The surface this binder covered had three parts: the face of a helix bearing tyrosines and glutamines, the exposed edge of a beta sheet beside it, and a loop leading into that edge. It belonged to the UPF0102 protein BTE48_06155 from Oceanospirillum, and the sequence used may represent only one domain.

Target sequence: MDKVQSYQMGMEAENYALAYLEQQGLGFSARNVRFKGGELDLVMQHHDVRVFVEVRFRKSNRYGNAAESITSTKQQRLIRAALLYNQRFPTSQPWRIDVVTLTPTTKTGVLNVQWLESAITA

Starting minibinder, 67 residues: MKEESEELLSEFIKKFSKALKGVEIEFGLYEEDEDGDSTDFFIFYKKDGKKKIRKISKEELEKLLKE

Folding the sequences together gives this model.
Amino acid sequence: MDKVQSYQMGMEAENYALAYLEQQGLGFSARNVRFKGGELDLVMQHHDVRVFVEVRFRKSNRYGNAAESITSTKQQRLIRAALLYNQRFPTSQPWRIDVVTLTPTTKTGVLNVQWLESAITA
Amino acid sequence: MKEESEELLSEFIKKFSKALKGVEIEFGLYEEDEDGDSTDFFIFYKKDGKKKIRKISKEELEKLLKE
């Protein structure tokens, strides 16, 4: 796999995840929201639920992926950012944190997507 | 199986990469359900300079490849 092509896909992974989620029926609310100590990749709306989405682009190796678990520290930062967002933009609706992972394959132009609803619980 | 889904999507992209005036297929995603029993496919393409996505079933994808 060409390193330049893989790097460019990684930089656009958030755009692809957004389009994929919109195709699945979610509505867009915000992206790249930053707080001290944490940030939110995507904020979406699904039915009557506010959804925070962490987008992952797995590092591509010729023999598969180098899977990395989301650390406890990263999970805590995501939960903190979600709570800060809810404080700034109050809602009476329930909320959740999902993870969307895009993984390159050995086939040019082909990616795997995995959408894990409620992947991180507070 | 993941290899079958990757092959089908790869073949589709190759066959239709130049298919339509003003339409350019950029790449595809596949998603398997949790049990691995079914697969959904999504095609990212550009039409008239605008990026678009379309969901396509395995059956439709296989039908188009037969042509």
């Amino acid at each position: 796999m060409d390193k330049v092509q893989s790097y460019q896909m990684g930089m656009e992974a958030e755009n692809y995840a957004l389009a994929y989620l919109e195709q699945q029926g979610l509505g867009f609310s915000a992206r790249n929201v930053r707080f001290k100590g944490g940030e939110l990749d995507l904020v979406m709306q699904h039915h009557d639920v506010r959804v925070f989405v962490e987008v992952r682009f797995r590092k591509s190796n010729r023999y598969g992926n180098a899977a990395e678990s989301i650390t406890s520290t990263k999970q805590q930062r995501l939960i903190r950012a979600a709570l800060l967002y809810n404080q700034r933009f109050p809602t009476s609706q329930p909320w959740r944190i999902d993870v969307v992972t895009l993984t390159p394959t050995t086939k040019t132009g082909v990616l795997n997507v995995q959408w894990l609803e409620s992947a991180i619980t507070a | 199986m993941k290899e079958e889904s990757e092959e089908l999507l790869s073949e589709f992209i190759k066959k239709f990469s130049k298919a339509l005036k003003g339409v350019e297929i950029e790449f595809g995603l596949y998603e398997e359900d949790e049990d691995g029993d079914s697969t959904d496919f999504f095609i990212f393409y550009k039409k008239d300079g605008k990026k678009k996505i379309r969901k396509i079933s395995k059956e439709e994808l296989e039908k188009l490849l037969k042509e």

All structures and outcomes here are predictions from models, untested by experiment.

The binder's first strand ran along the target's sheet edge, where binder Gly28 and Tyr30 formed backbone hydrogen bonds with target Gly109, Leu111 and Val113. From the same strand, Phe27, Leu29 and Glu31 reached toward target Tyr16 and Tyr20. The binder's second and third strands covered the target helix with Phe42, Phe44, Ile53 and Lys55, while its first helix met target Thr105, Lys107 and Val110.

Each mutant carried one or two swaps and was compared with the incumbent, the best design up to that point. Swaps were always made in the binder.

Following the swaps of phenylalanine 27 to arginine and isoleucine 53 to threonine, the complex showed severely impaired binding in the prediction. Phe27 had rested against target Tyr16, Gly109 and Leu111, and Ile53 against target Ala19, Tyr20 and Gln23. Both nonpolar side chains became more polar, but this mutant could not separate their effects. It could not be placed reliably on the target, so its new contacts were unknown.

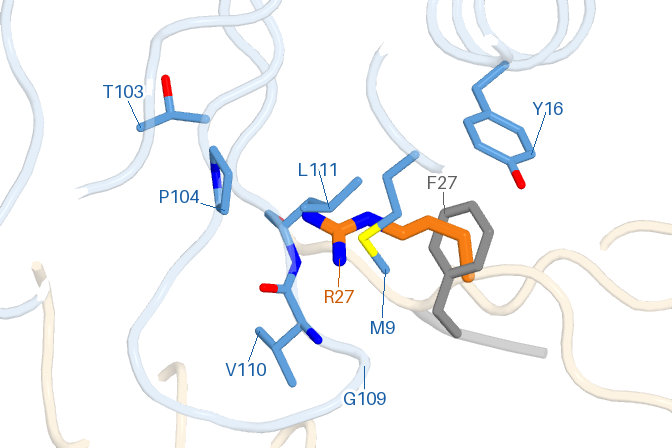
Phenylalanine 27 to arginine near target Tyr16, Gly109 and Leu111, with the old side chain in gray, the new one in orange and target residues in blue. Each close-up shows one of several predicted models, with close polar atoms joined by dashes; a bond that most other predictions lack is treated as absent in the text.

When isoleucine 53 to threonine was modeled alone, the complex was strongly destabilized and had no dependable arrangement. Threonine keeps isoleucine's branched shape but is shorter and carries a hydroxyl. The binder probably lost nonpolar cover over target Ala19 and Tyr20.

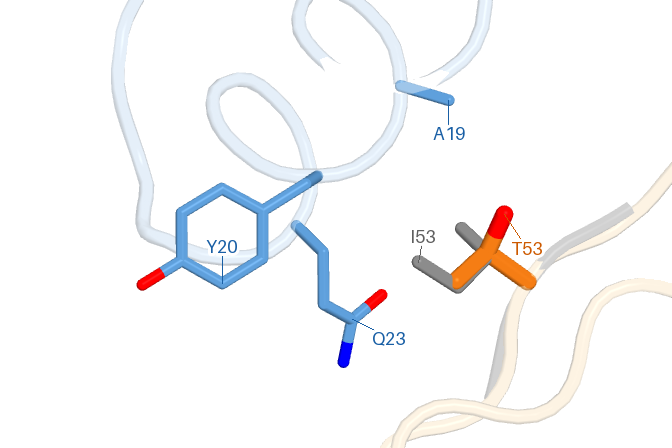
Isoleucine 53 to threonine, with target Ala19, Tyr20 and Gln23.

Introduced together, lysine 2 to histidine and glutamate 31 to aspartate greatly impaired predicted binding, leaving the binder's position uncertain. Lys2, in the first helix, had made no consistent contact with the target. Glu31 had hydrogen-bonded to target Tyr20 and leaned against both that residue and Val113. This made position 31 the likelier cause, although the pair could not prove it.

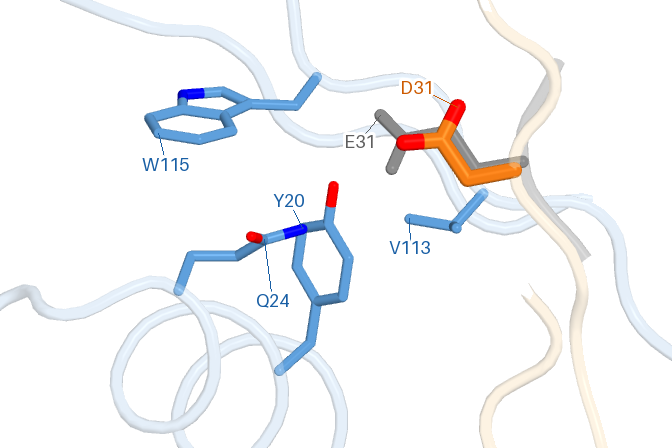
Glutamate 31 to aspartate, with target Tyr20, Gln24, Val113 and Trp115.

After phenylalanine 27 to arginine was combined with glutamate 31 to aspartate, computed binding was much poorer, and no trustworthy complex emerged. These swaps altered the first strand on either side of its backbone pairing, at the contacts with target Tyr16 and Tyr20. Either or both could have been responsible.

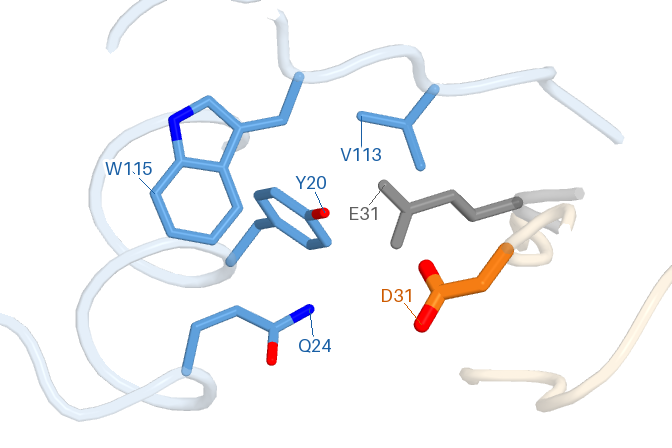
Glutamate 31 to aspartate beside target Tyr20, Gln24, Val113 and Trp115.

When phenylalanine 44 to proline was modeled, the complex was heavily destabilized and the binder found no clear placement. Phe44 had extended from the second strand onto target Tyr16 and Ala19. Proline lacks both the aromatic surface and the backbone NH that a strand uses to pair, so the damage may have involved the binder's own sheet as well as the interface.

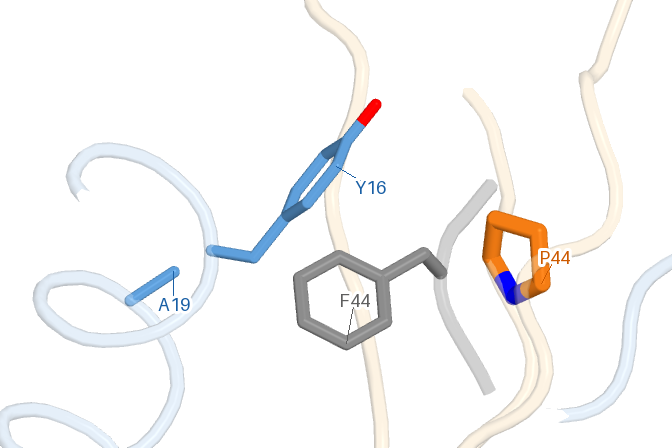
Phenylalanine 44 to proline, with target Tyr16 and Ala19.

On its own, glutamate 31 to aspartate sharply impaired predicted binding and left the complex poorly defined. The histidine and arginine in the earlier pairs were therefore not needed for such a loss. Aspartate keeps the negative charge but is one methylene shorter, which suggested that the side chain needed its length to bond with target Tyr20 while lying against Val113.

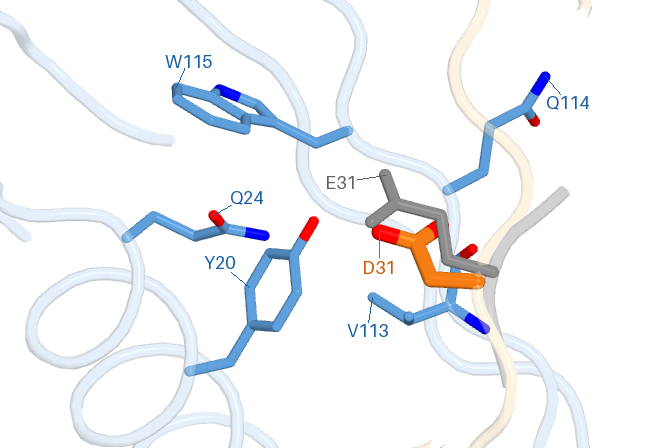
Glutamate 31 to aspartate among target Tyr20, Gln24, Val113, Gln114 and Trp115.

Following the swap of glutamate 31 to isoleucine, predicted binding was far weaker, again without a credible arrangement. Isoleucine might seem a natural neighbor for target Val113, but its side chain cannot hydrogen-bond to Tyr20 and is bulky close to the backbone. The site appeared to need a slender side chain with a polar tip.

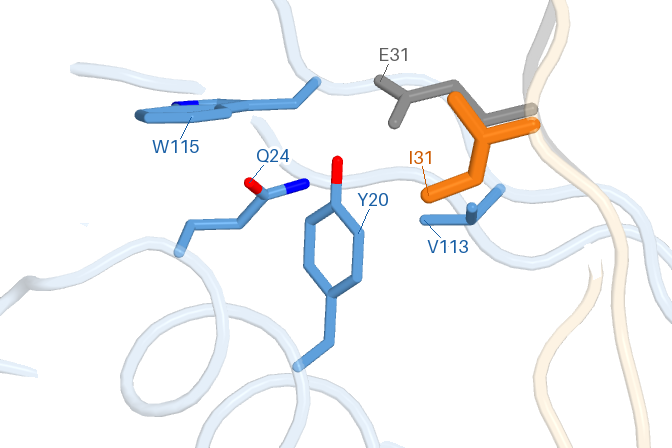
Glutamate 31 to isoleucine, with target Tyr20, Gln24, Val113 and Trp115.

Modeling lysine 55 to glutamate gave a greatly destabilized complex of uncertain geometry. Lys55, on the third strand, had touched only target Gln23, a neutral residue. Reversing the charge may have upset the electrostatics of a binder already rich in acidic residues, but that modest contact did not explain so large a loss.

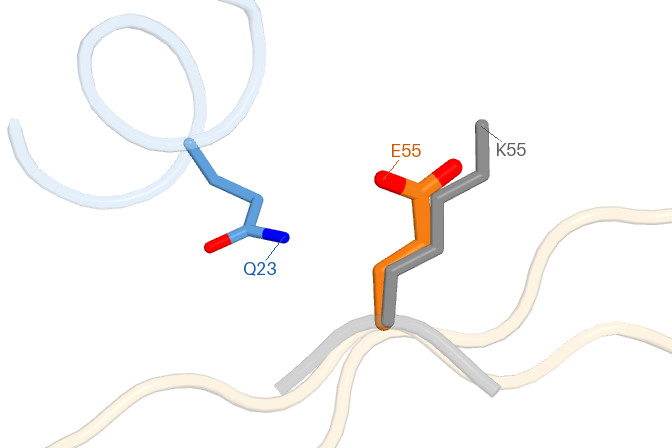
Lysine 55 to glutamate, with target Gln23.

When introduced into this binder, lysine 2 to histidine and phenylalanine 27 to arginine severely impaired predicted binding, and the partners could not be fitted together with confidence. Only Phe27 had been a regular part of the interface, so suspicion fell on a charge placed near target Tyr16 and Leu111. The histidine's effect remained unknown.

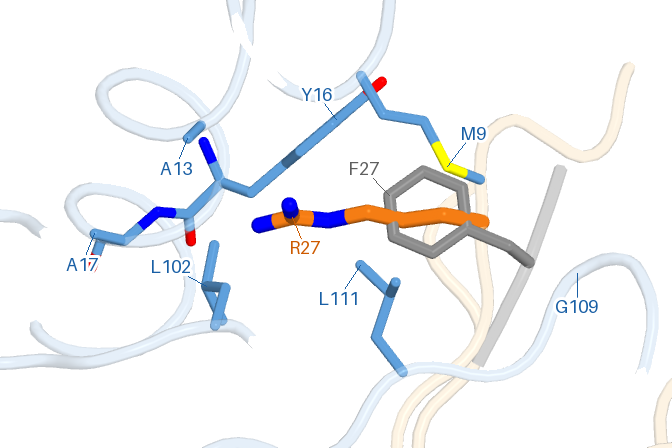
Phenylalanine 27 to arginine, with target residues including Met9, Tyr16, Leu102 and Leu111.

Following the swaps of phenylalanine 27 to leucine and glutamate 31 to glutamine, the complex showed improved predicted binding. Leu27 met target Tyr16, Gly109 and Leu111, just as phenylalanine had. Gln31 kept the hydrogen bond to target Tyr20 and the contacts with its ring and Val113. Leucine thus preserved a nonpolar surface, while glutamine preserved length and polarity without the charge. The unchanged contacts did not explain the gain, and neither swap could be credited alone. This mutant became the incumbent, carrying both forward.

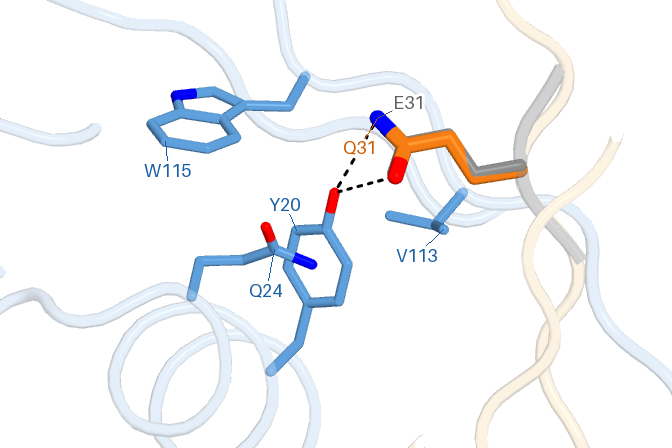
Glutamate 31 to glutamine, with target Tyr20, Gln24, Val113 and Trp115.

When glutamine 31 to aspartate was modeled, the complex was strongly destabilized and lost its well-defined arrangement. The swap restored the original charge on a shorter side chain. Since both glutamate and glutamine had bonded to target Tyr20, insufficient reach was a better explanation than charge alone.

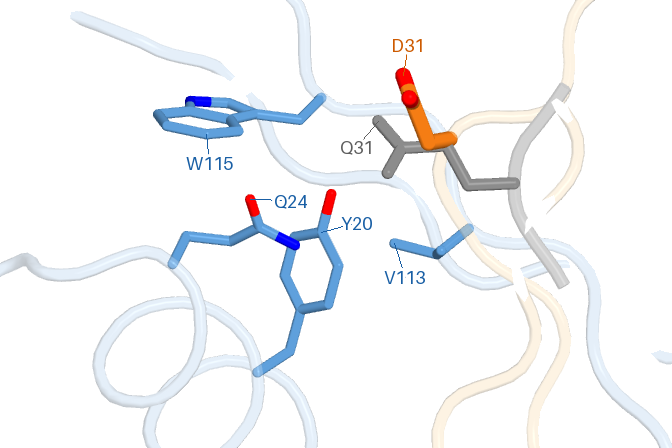
Glutamine 31 to aspartate, with target Tyr20, Gln24, Val113 and Trp115.

Introducing serine 38 to threonine had essentially no effect on predicted binding. Neither residue engaged the target consistently from this binder loop, so the extra methyl group probably mattered little. Elsewhere, binder Tyr30 gained a contact with target Thr105 and lost a backbone hydrogen bond to Asn112, while binder Gln31 gained a hydrogen bond to target Gln24. These shifts brought no net advantage, and the incumbent kept its serine.

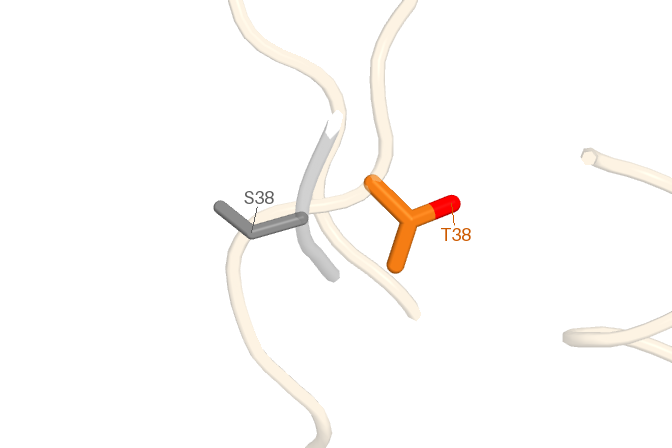
Serine 38 to threonine, with no target residue near enough to be drawn.

After the swap of leucine 9 to tyrosine, computed binding was badly impaired and the binder's placement became unreliable. Leu9, in the first helix, had nestled against target Val110. Tyrosine's larger, rigid ring and polar hydroxyl may not have fitted between that valine and the rest of the binder.

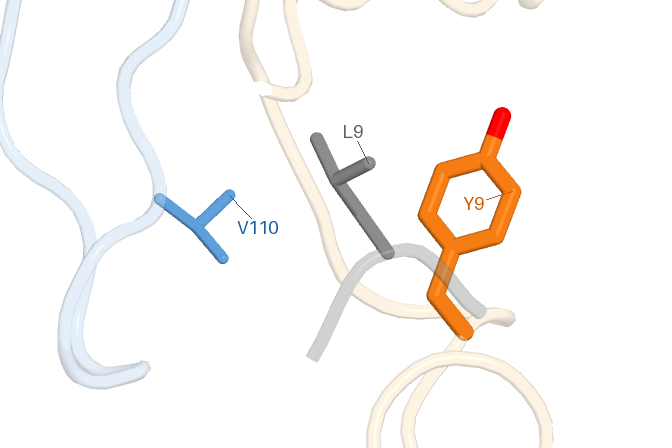
Leucine 9 to tyrosine, with target Val110.

When leucine 27 to isoleucine and isoleucine 43 to valine were modeled together, the complex was greatly destabilized and could not be resolved with any certainty. Leu27 had touched target Tyr16, Gly109 and Leu111, and moving its branch toward the backbone may have spoiled that fit. Ile43, on the second strand, had no regular target contact, but trimming it may have loosened the binder's core. Neither possibility was isolated.

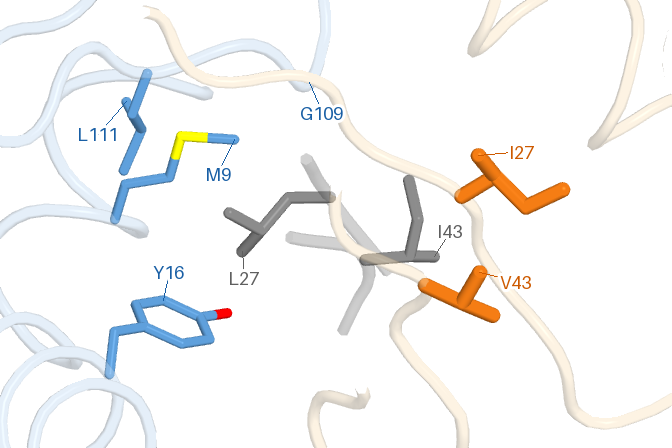
Leucine 27 to isoleucine and isoleucine 43 to valine, with target Met9, Tyr16, Gly109 and Leu111.

When introduced into this binder, isoleucine 56 to leucine improved predicted binding. Neither side chain made a lasting contact with the target from this third-strand position, so the effect was presumably indirect, perhaps through the binder's internal packing. Binder Gln31 gained a hydrogen bond to target Gln24, while binder Leu27 lost touch with target Leu111 and binder Ile53 with target Ala19. The same new bond had appeared in the Thr38 mutant without benefit, so the contacts did not fully explain the gain. Leu56 joined Leu27 and Gln31 in the new incumbent.

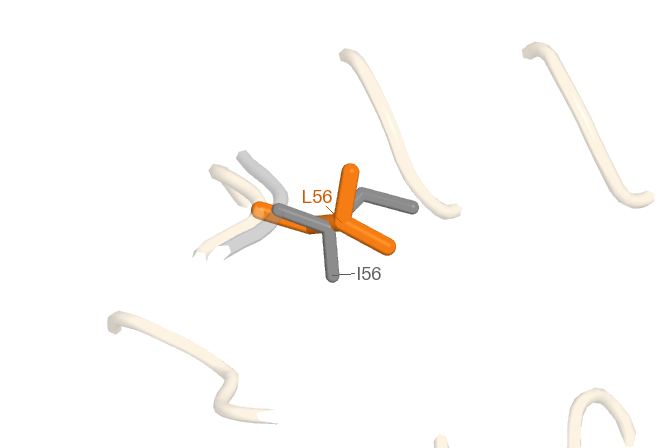
Isoleucine 56 to leucine, with no target residue near enough to be drawn.

Following the swaps of glutamine 31 to aspartate and phenylalanine 44 to leucine, predicted binding fell steeply and no convincing complex formed. Gln31 had been bonding to target Tyr20 and Gln24, and Phe44 had covered target Tyr16 and Ala19. Because aspartate alone had already been so damaging, this mutant revealed little about whether leucine could serve at position 44.

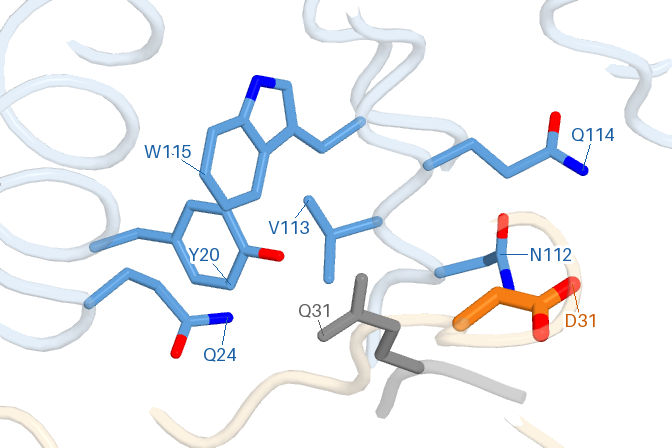
Glutamine 31 to aspartate, with target residues including Tyr20, Gln24, Val113 and Trp115.

When leucine 27 to arginine was modeled, the complex was severely destabilized, with no reliable position for the binder. Leu27 had lain against target Tyr16 and Gly109. Here arginine's effect was isolated, supporting the inference from the earlier pairs that this largely nonpolar site accommodated a long, charged side chain poorly.

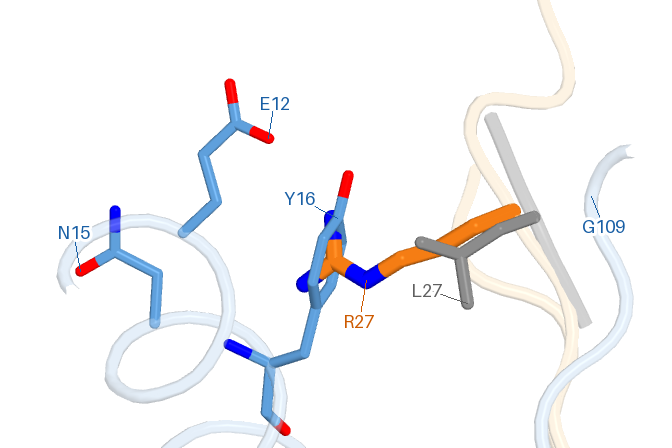
Leucine 27 to arginine, with target Glu12, Asn15, Tyr16 and Gly109.

Introduced alone into this incumbent, glutamine 31 to aspartate greatly impaired predicted binding and again left the arrangement in doubt. Gln31 had linked target Tyr20 and Gln24 by hydrogen bonds while touching Val113, a span probably beyond the shorter aspartate. Having Leu56 in the binder did not rescue the swap.

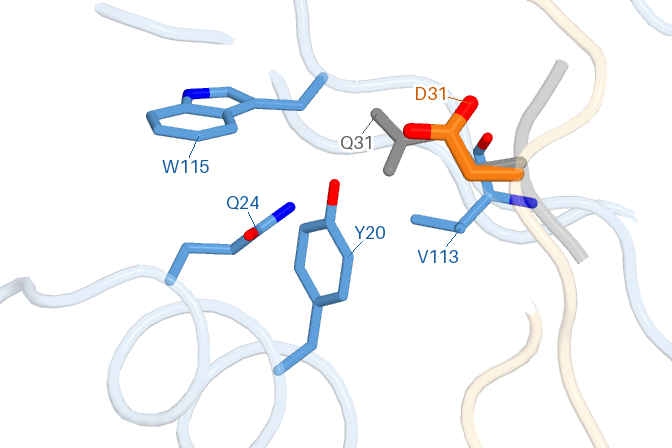
Glutamine 31 to aspartate beside target Tyr20, Gln24, Val113 and Trp115.

The best design overall combined phenylalanine 27 to leucine, glutamate 31 to glutamine and isoleucine 56 to leucine. It was predicted to bind far better than the starting design, and its interface was modeled with confidence.

Final sequence: MKEESEELLSEFIKKFSKALKGVEIELGLYQEDEDGDSTDFFIFYKKDGKKKIRKLSKEELEKLLKE

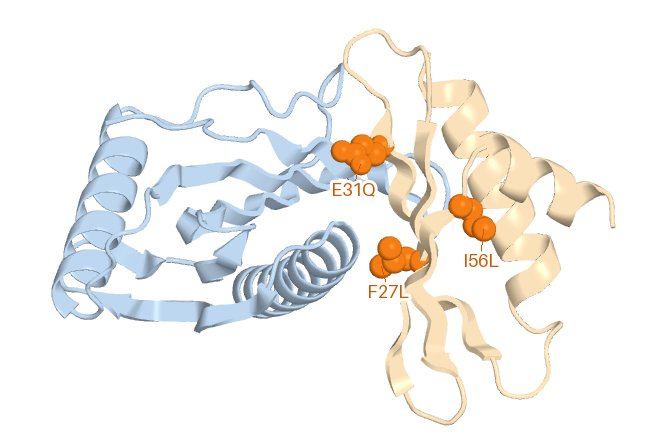
The whole final complex, with the target in pale blue, the binder in pale orange and the side chains that differ from the start as orange spheres.

For this target, the predictions favored a binder that paired a strand with the exposed sheet edge and covered the neighboring helix. Binder Gly28 and Tyr30 supplied the backbone pairing, Leu29 sat against target Tyr20, Leu102, Leu111 and Val113, and Phe42 covered target Tyr20, Gln23 and Gln24. Binder Glu7 added a salt bridge to target Lys107. None of these binder residues was varied, so their importance was inferred from contacts alone.

Among the binder positions varied, 27 suited a nonpolar leucine or phenylalanine against target Tyr16. Position 31 called for a long side chain with a hydrogen-bonding tip for target Tyr20, with glutamine in the best design. The predictions also favored keeping Leu9 against target Val110, Phe44 over target Tyr16 and Ala19, and Ile53 and Lys55 beside target Gln23. Away from the interface, they preferred leucine to isoleucine at 56.

The swaps they argued against were arginine at 27, aspartate or isoleucine at 31, tyrosine at 9, proline at 44, threonine at 53 and glutamate at 55, with isoleucine at 27 suspect but unproven. Above all, they favored preserving reach and shape at the interface, where even a side chain shortened by one methylene could undo the modeled complex.